A tryptophan on one of the target's helices sits at the heart of this binding site, with nanobody side chains gathered around it. The target is a Gp49-like phage-derived protein from Bacteroidota.

Target sequence: MNESSDVRKVIIFGEHFWEFYNAQTPKIKERINWTIKLIKTVERVPTKYLKNITGTTLYEMRMISGTNIYRIFCFFDKGKLVVVLNGFQKKSQKTPKNEIKLAEKLQKQYYDEQN

Starting nanobody: QVQLQESGGGLVQAGGSLRLSCAASGNISNIVYMGWYRQAPGKERELVASITSRGRTNYADSVKGRFTISRDNAKNTVYLQMNSLKPEDTAVYYCAAIEARRYSRNTYELPITTYWGQGTQVTVSS

In silico complex, binder last:
Amino acid sequence: MNESSDVRKVIIFGEHFWEFYNAQTPKIKERINWTIKLIKTVERVPTKYLKNITGTTLYEMRMISGTNIYRIFCFFDKGKLVVVLNGFQKKSQKTPKNEIKLAEKLQKQYYDEQN
Amino acid sequence: QVQLQESGGGLVQAGGSLRLSCAASGNISNIVYMGWYRQAPGKERELVASITSRGRTNYADSVKGRFTISRDNAKNTVYLQMNSLKPEDTAVYYCAAIEARRYSRNTYELPITTYWGQGTQVTVSS
Repeated sequence: MNESSDVRKVIIFGEHFWEFYNAQTPKIKERINWTIKLIKTVERVPTKYLKNITGTTLYEMRMISGTNIYRIFCFFDKGKLVVVLNGFQKKSQKTPKNEIKLAEKLQKQYYDEQN
Repeated sequence: QVQLQESGGGLVQAGGSLRLSCAASGNISNIVYMGWYRQAPGKERELVASITSRGRTNYADSVKGRFTISRDNAKNTVYLQMNSLKPEDTAVYYCAAIEARRYSRNTYELPITTYWGQGTQVTVSS
């Protein structure tokens, strides 16, 4: 039996998330950790924290600290396994197209390597 | 356990260069990231440069073009070459390594373990 409250497992694929995570302040790391715990323990995660990217199988974890906006891209493998791919801070009004492309590339690499 | 030993700090005049070394020992097979951080008096510790096990590098904006991180896998040692040093680079420099438990091929579990060196002082005089 996993922890009595866990409904999902969260794993990290590759190295891009580590680069992002380790560059963050302790406050932001705590926010990321809290959001991950929410995903692990809450059956229905509010869209405030986790939302599908329309037209894709990708999801974004959503975090705000003051005026700073953070996004972490992930996807679900077989329902209960969440695979984290990359993260970034939004520094402008535009969503970085290169981060979405990176997430899609990483997702494909994940499936290619797990098979 | 992982041990990190920094060396190479010191006093240098502005415009000069230093090369920091961080030798890793112990059970290092699960290290996925190494980096240099610095802490000036009265400030929080900040990332300066990092390198992943596959060789991906990242730099703070304040040091881009002046600092270079590299790794010698045979020696399990990470280097920070610091050129064109400025007084504002004065700080204690810390090596860090991130250990993550492998879940499967190129995937890792949370939580992680962070190891820190003891720090090495870099002082840049005008």

Numbering runs sequentially along each chain and follows no antibody scheme. The tryptophan is target Trp18, covered by binder Val32 from the CDR1 loop and Ala100, Tyr108 and Ile112 from CDR3. CDR3 also pairs with the target backbone at Ile12 and Gly14, while CDR2 faces the target's acidic Glu15 and Glu19. Every structure and outcome here is computed, with no experimental confirmation. Each candidate mutates the current lead, the best binder so far.

Checked in silico, Y103D+R105H+N106A+Y108R looks like a downgrade from the starting design. In CDR3, Asp103 trades the tyrosine's packing against target Lys9, Ile11 and Leu81 for a salt bridge to Lys9, and binder position 105 loses its backbone hydrogen bond to target Gln114. Binder Ala106 and Arg108 preserve the backbone pairing. The lost contacts may outweigh the new charge pair, but no single mutation can be blamed.

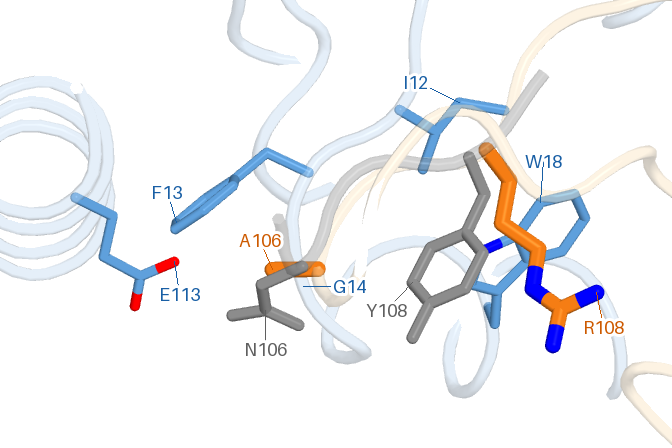
N106A+Y108R near target Ile12, Phe13, Gly14 and Trp18, with old side chains in gray, new ones in orange and target residues in blue. Throughout, dashed lines are the polar contacts of just the one model drawn; the text goes by what most predictions agree on, which may be fewer bonds.

The Y33A variant is set against the starting design, and its predicted binding is superior. This CDR1 position touches target Asn22 with either side chain. Once the ring is gone, the binder's Met34 backbone and Tyr37 form new hydrogen bonds to Asn22, suggesting that the smaller residue lets its neighbors settle against the helix. This candidate becomes the current lead.

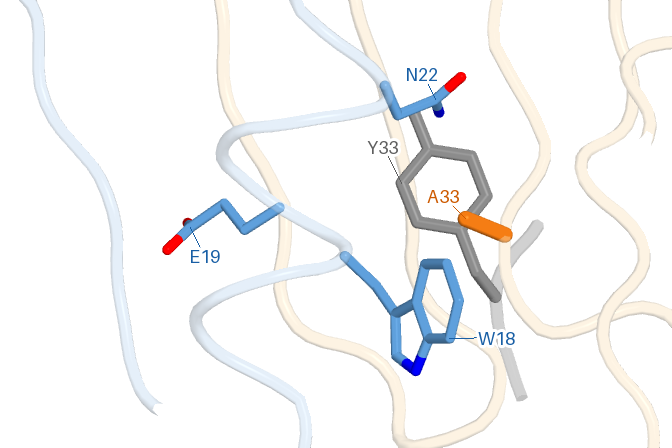
Y33A beside target Trp18, Glu19 and Asn22.

Scoring S50H+N106W suggests poorer binding, and the pair is dropped. In CDR2, Ser50 touches only target Asn22, whereas His50 also reaches Glu19 and Ala23. Binder Trp106 keeps the asparagine's contacts and adds packing against target Glu113. Elsewhere, binder Tyr37 loses a hydrogen bond to target Asn22, and binder Tyr108 stops packing against target Ile12. Larger side chains may gain local contacts at the expense of the surrounding fit.

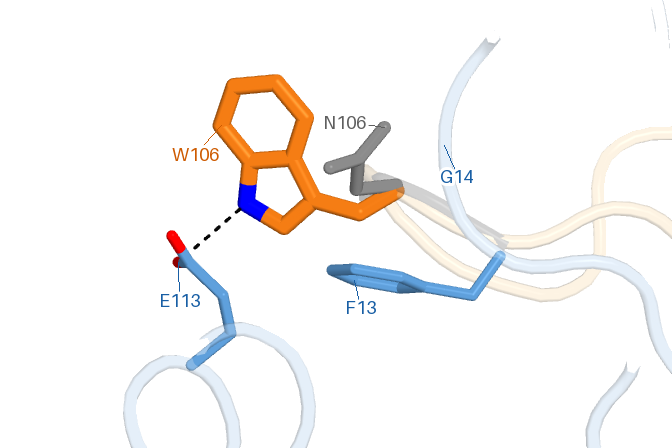
N106W beside target Phe13, Gly14 and Glu113.

With R54S in place, the binder is predicted to match the current lead, which stays. Arg54 in CDR2 lies against target Glu15 and forms a salt bridge with it, while serine offers just a hydrogen bond. The charge pair seems dispensable, as salt bridges often are when water competes for both partners.

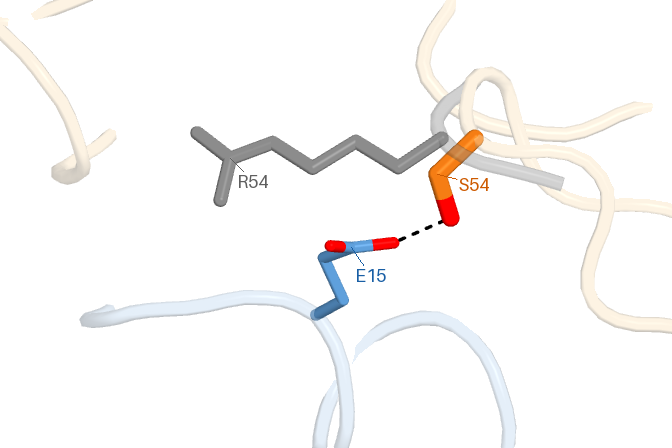
R54S beside target Glu15.

The T52H+Y103S variant is expected to bind about as strongly as the current lead and is not kept. In CDR2, His52 retains the hydrogen bond to target Glu15 and shifts its packing from Glu19 to Glu15 and Trp18. Binder Ser103 lets go of target Lys9 and Ile11, and some contacts with target Asn22 vanish. Gains and losses may cancel.

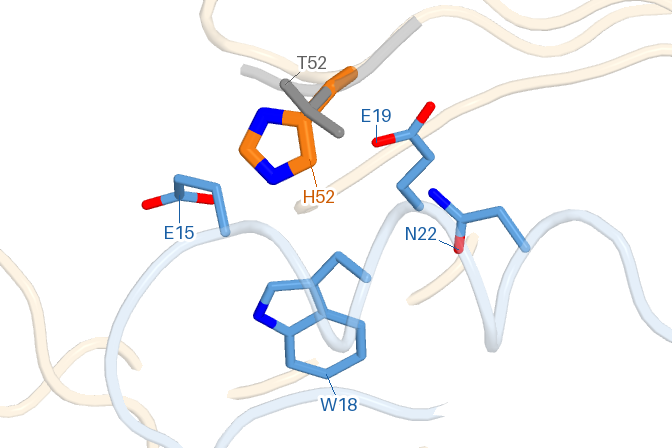
T52H among target Glu15, Trp18, Glu19 and Asn22.

Checked in silico, S53N looks like a wash, leaving the current lead in place. Serine and asparagine at this CDR2 position both merely graze target Glu15, so the exchange of small polar groups has little to act on.

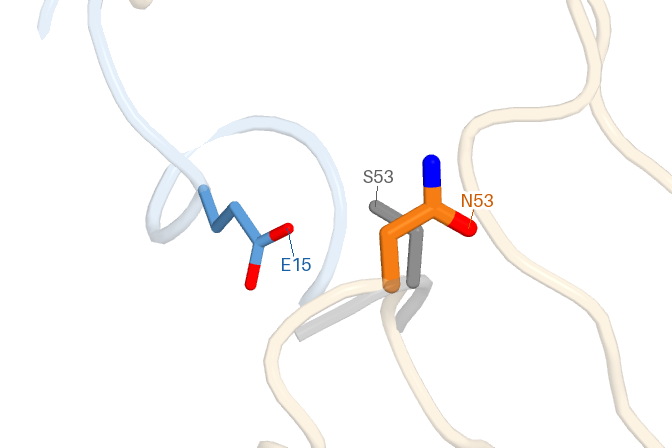
S53N near target Glu15.

Set against the current lead, N106G is indistinguishable in predicted binding and is not adopted. Glycine gives up the packing against target Phe13 and the hydrogen bond to Glu113, yet keeps the backbone bond to Gly14. This CDR3 position seems to depend little on its side chain.

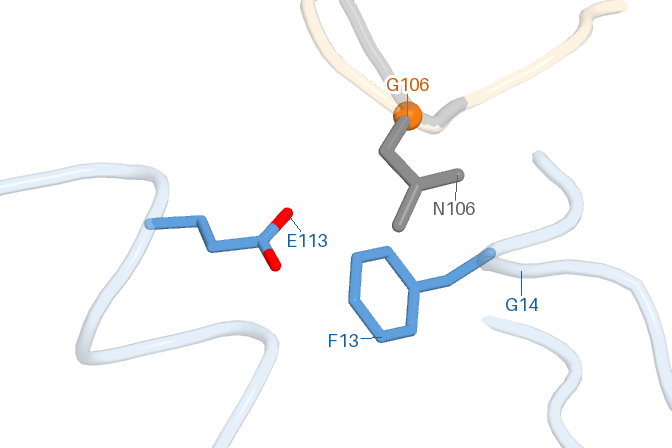
N106G beside target Phe13, Gly14 and Glu113.

Scoring Y103L suggests unchanged binding, so the binder keeps Tyr103. Leucine maintains the hydrophobic contact with target Ile11 but leaves Lys9, which also loses its salt bridge to binder Glu109. An aromatic ring is apparently unnecessary against this strand.

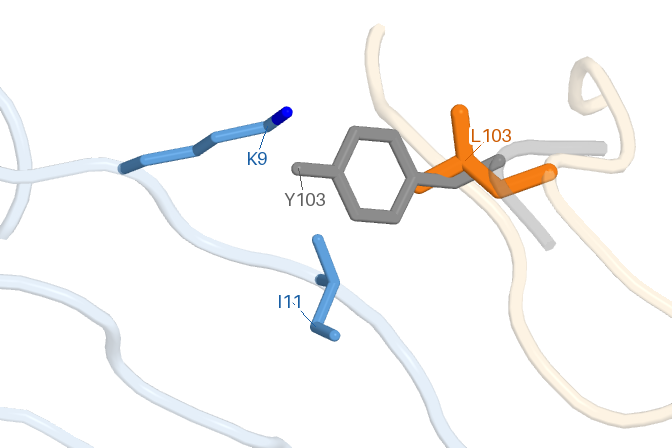
Y103L beside target Lys9 and Ile11.

With N106H in place, the modelled binder matches the current lead without replacing it. Histidine reproduces the asparagine's contacts with target Phe13, Gly14 and Glu113, and also rests against Glu113. The extra surface brings no evident benefit.

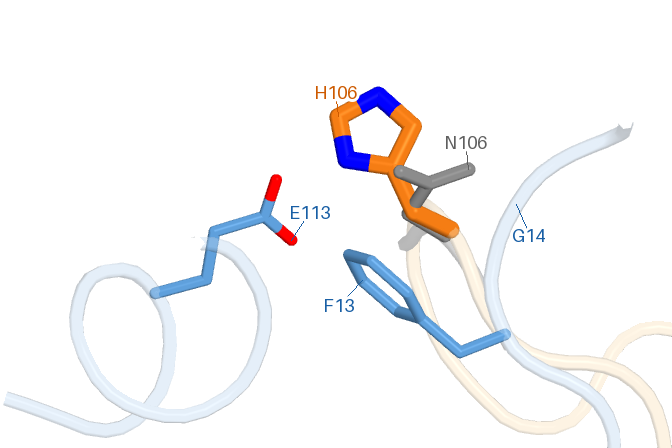
N106H beside target Phe13, Gly14 and Glu113.

The R56P variant is predicted to bind about as strongly as the current lead, which again stands. Arg56 in CDR2 hydrogen-bonds to target His16 and forms a salt bridge with Glu19, whereas proline simply leans on Glu19. Either these polar contacts matter little, or new ones from binder Tyr37 and Ile98 to target Lys29 compensate.

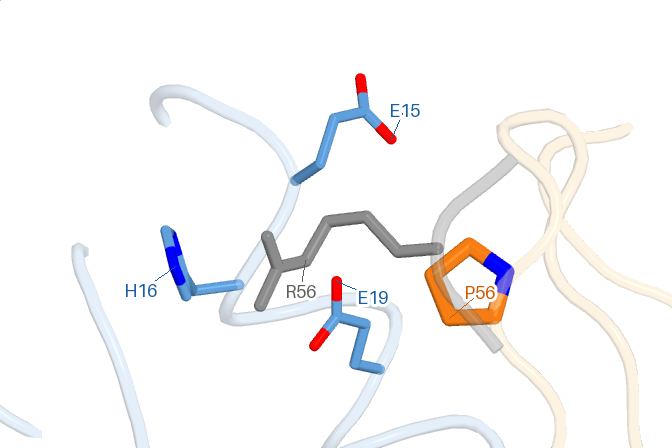
R56P near target Glu15, His16 and Glu19.

Checked in silico, R54S+R56K+I98T+Y103R looks like an upgrade. In CDR3, Thr98 keeps the isoleucine's packing against target Trp18 and Tyr21 and turns a nonpolar contact with Asn22 into a hydrogen bond, a natural match for an amide. Binder Lys56 preserves the salt bridge to target Glu19, while binder Ser54 largely releases target Glu15. Binder Arg103 lies on target Ile11, although near the like charge of Lys9. Framework Tyr37 trades a hydrogen bond to target Asn22 for bonds to Lys29 and the Gln24 backbone. Threonine is a plausible contributor, but its effect is not isolated. All four mutations pass into the current lead.

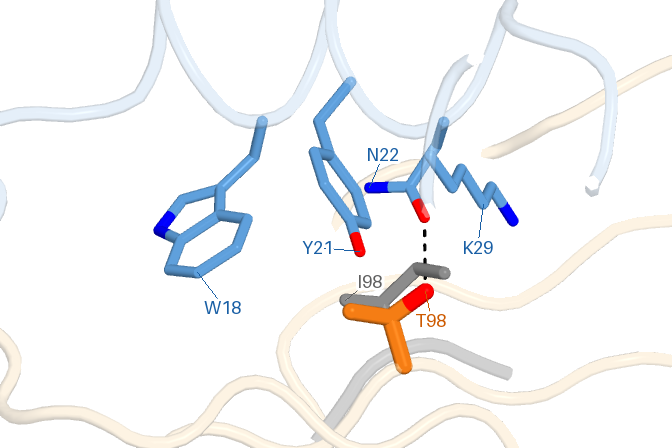
I98T among target Trp18, Tyr21, Asn22 and Lys29.

When N106H is set against this new lead, its computed binding is indistinguishable, and Asn106 stays. Histidine once more keeps the backbone bond to target Gly14 and adds packing against Glu113, so its neutral effect holds in both backgrounds.

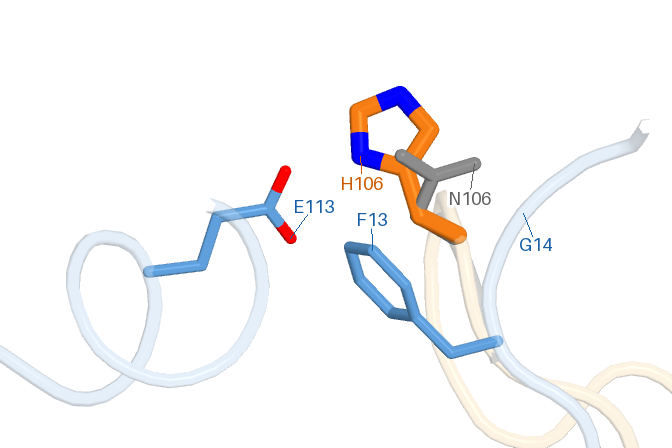
N106H with target Phe13, Gly14 and Glu113.

Scoring T98V+T114A suggests poorer binding, and neither mutation is kept. Valine has nearly the shape of threonine and still touches target Trp18 and Tyr21, but lacks the hydroxyl that bonds to Asn22. Ala114, also in CDR3, loses only glancing contacts with target Tyr21 and Lys29. This points toward a useful hydroxyl at position 98, although the second mutation and a lost salt bridge between binder Glu109 and target Lys9 cloud the inference.

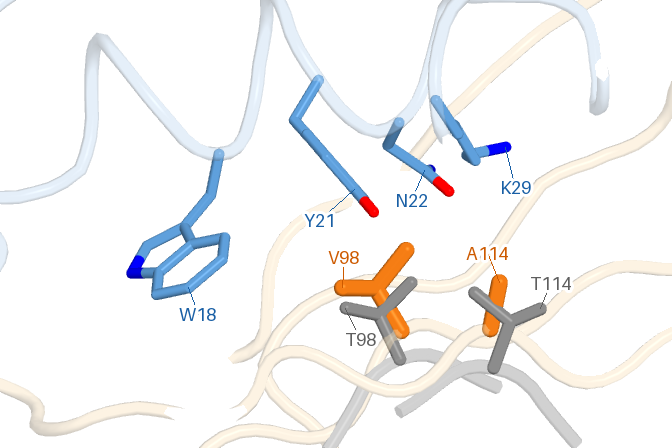
T98V+T114A near target Trp18, Tyr21, Asn22 and Lys29.

With A33L+E109L in place, the binder is predicted to underperform the current lead and is set aside. Leu33 reaches target Trp18 as well as Asn22, but binder Thr98 loses its contact with target Tyr21. In CDR3, Leu109 cannot form the glutamate's salt bridge to target Lys9. Crowding at position 33 would agree with the earlier preference for alanine over tyrosine, though either mutation could be responsible.

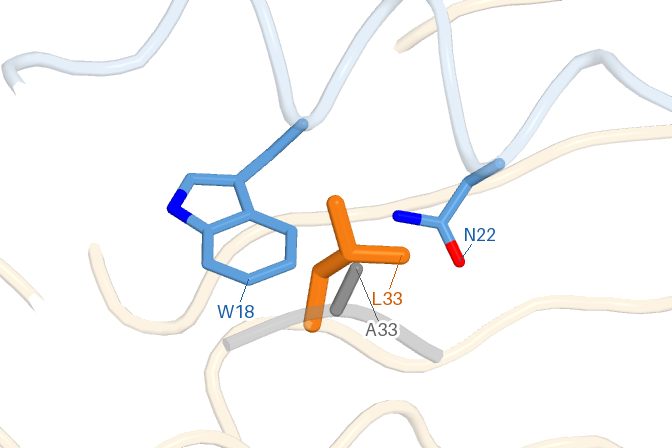
A33L beside target Trp18 and Asn22.

The E109G+L110F variant is expected to bind as strongly as the current lead and is not carried forward. Glycine removes the salt bridge to target Lys9, while binder Phe110 adds target Ile12 to the leucine's contacts with Val10 and Ile36. The bridge may be worth little, or broader hydrophobic packing may repay its loss.

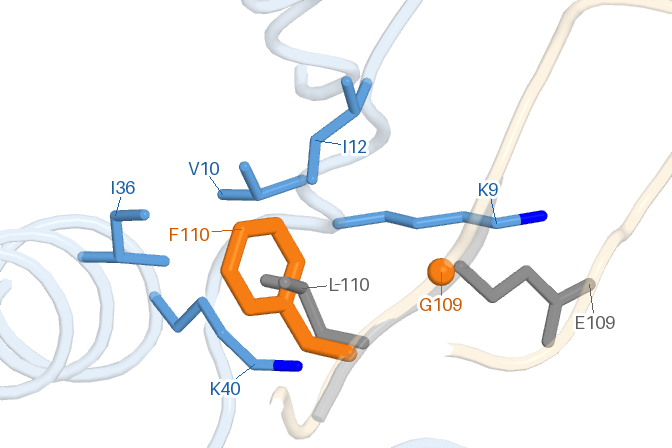
E109G+L110F near target Lys9, Val10, Ile12 and Ile36.

Checked in silico, T52Y+A100L looks like an upgrade and becomes the current lead. Where binder Thr52 touches only target Glu19, tyrosine spreads along the helix over Trp18, Glu19 and Asn22. In CDR3, Leu100 offers target Trp18 a larger nonpolar surface than alanine does. Binder Ser50 gains a hydrogen bond to target Asn22 as binder Ala33 loses touch with it. Fuller coverage of the tryptophan is a likely explanation, but the credit belongs to the pair.

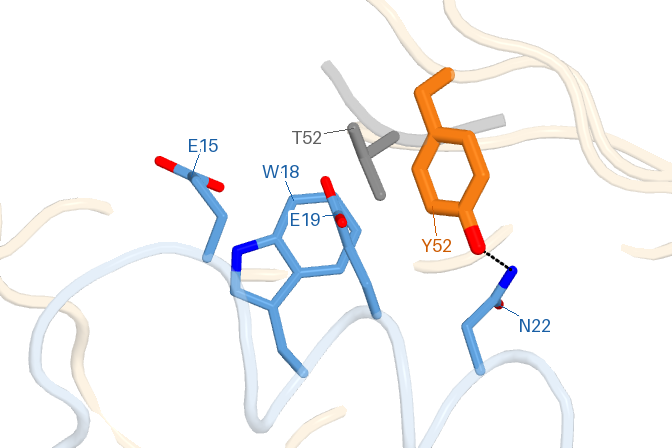
T52Y among target Glu15, Trp18, Glu19 and Asn22.

The best design overall is therefore Y33A+T52Y+R54S+R56K+I98T+A100L+Y103R. Its predicted binding is far better than that of the start, and its interface is modelled with confidence.

Final nanobody: QVQLQESGGGLVQAGGSLRLSCAASGNISNIVAMGWYRQAPGKERELVASIYSSGKTNYADSVKGRFTISRDNAKNTVYLQMNSLKPEDTAVYYCAATELRRRSRNTYELPITTYWGQGTQVTVSS

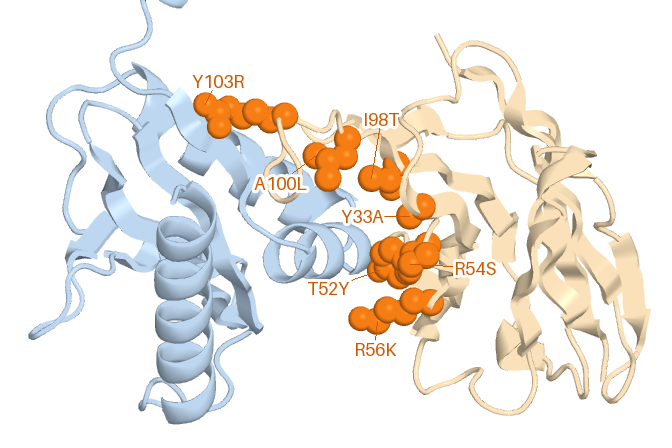
The whole final complex, with the target in pale blue, the binder in pale orange and side chains that differ from the start as orange spheres.

Against this target, the predictions favor a binder that surrounds Trp18 with nonpolar surface and gives Asn22 hydrogen-bonding partners. Binder Val32, Tyr52, Leu100, Tyr108 and Ile112 supply the cover, and the small hydroxyl side chains of Ser50 and Thr98 supply the bonds. Alongside, the binder backbone at 106 and 108 pairs with target Gly14 and Ile12, and leucine or phenylalanine at binder position 110 suits the hydrophobic patch of target Val10, Ile12 and Ile36. Binder positions 53, 54, 56, 103 and 106 each accept some substitution with little predicted effect, and no salt bridge emerges as essential.

The predictions also favor alanine at binder position 33, where bulk is best avoided. Other warnings come only from combined mutations: enlarging positions 50 and 106 together, removing the hydroxyls at 98 and 114, and recasting the CDR3 stretch from 103 to 108 with new charges. Added bulk fares best where it covers the target's tryptophan while leaving small polar side chains around its neighboring asparagine.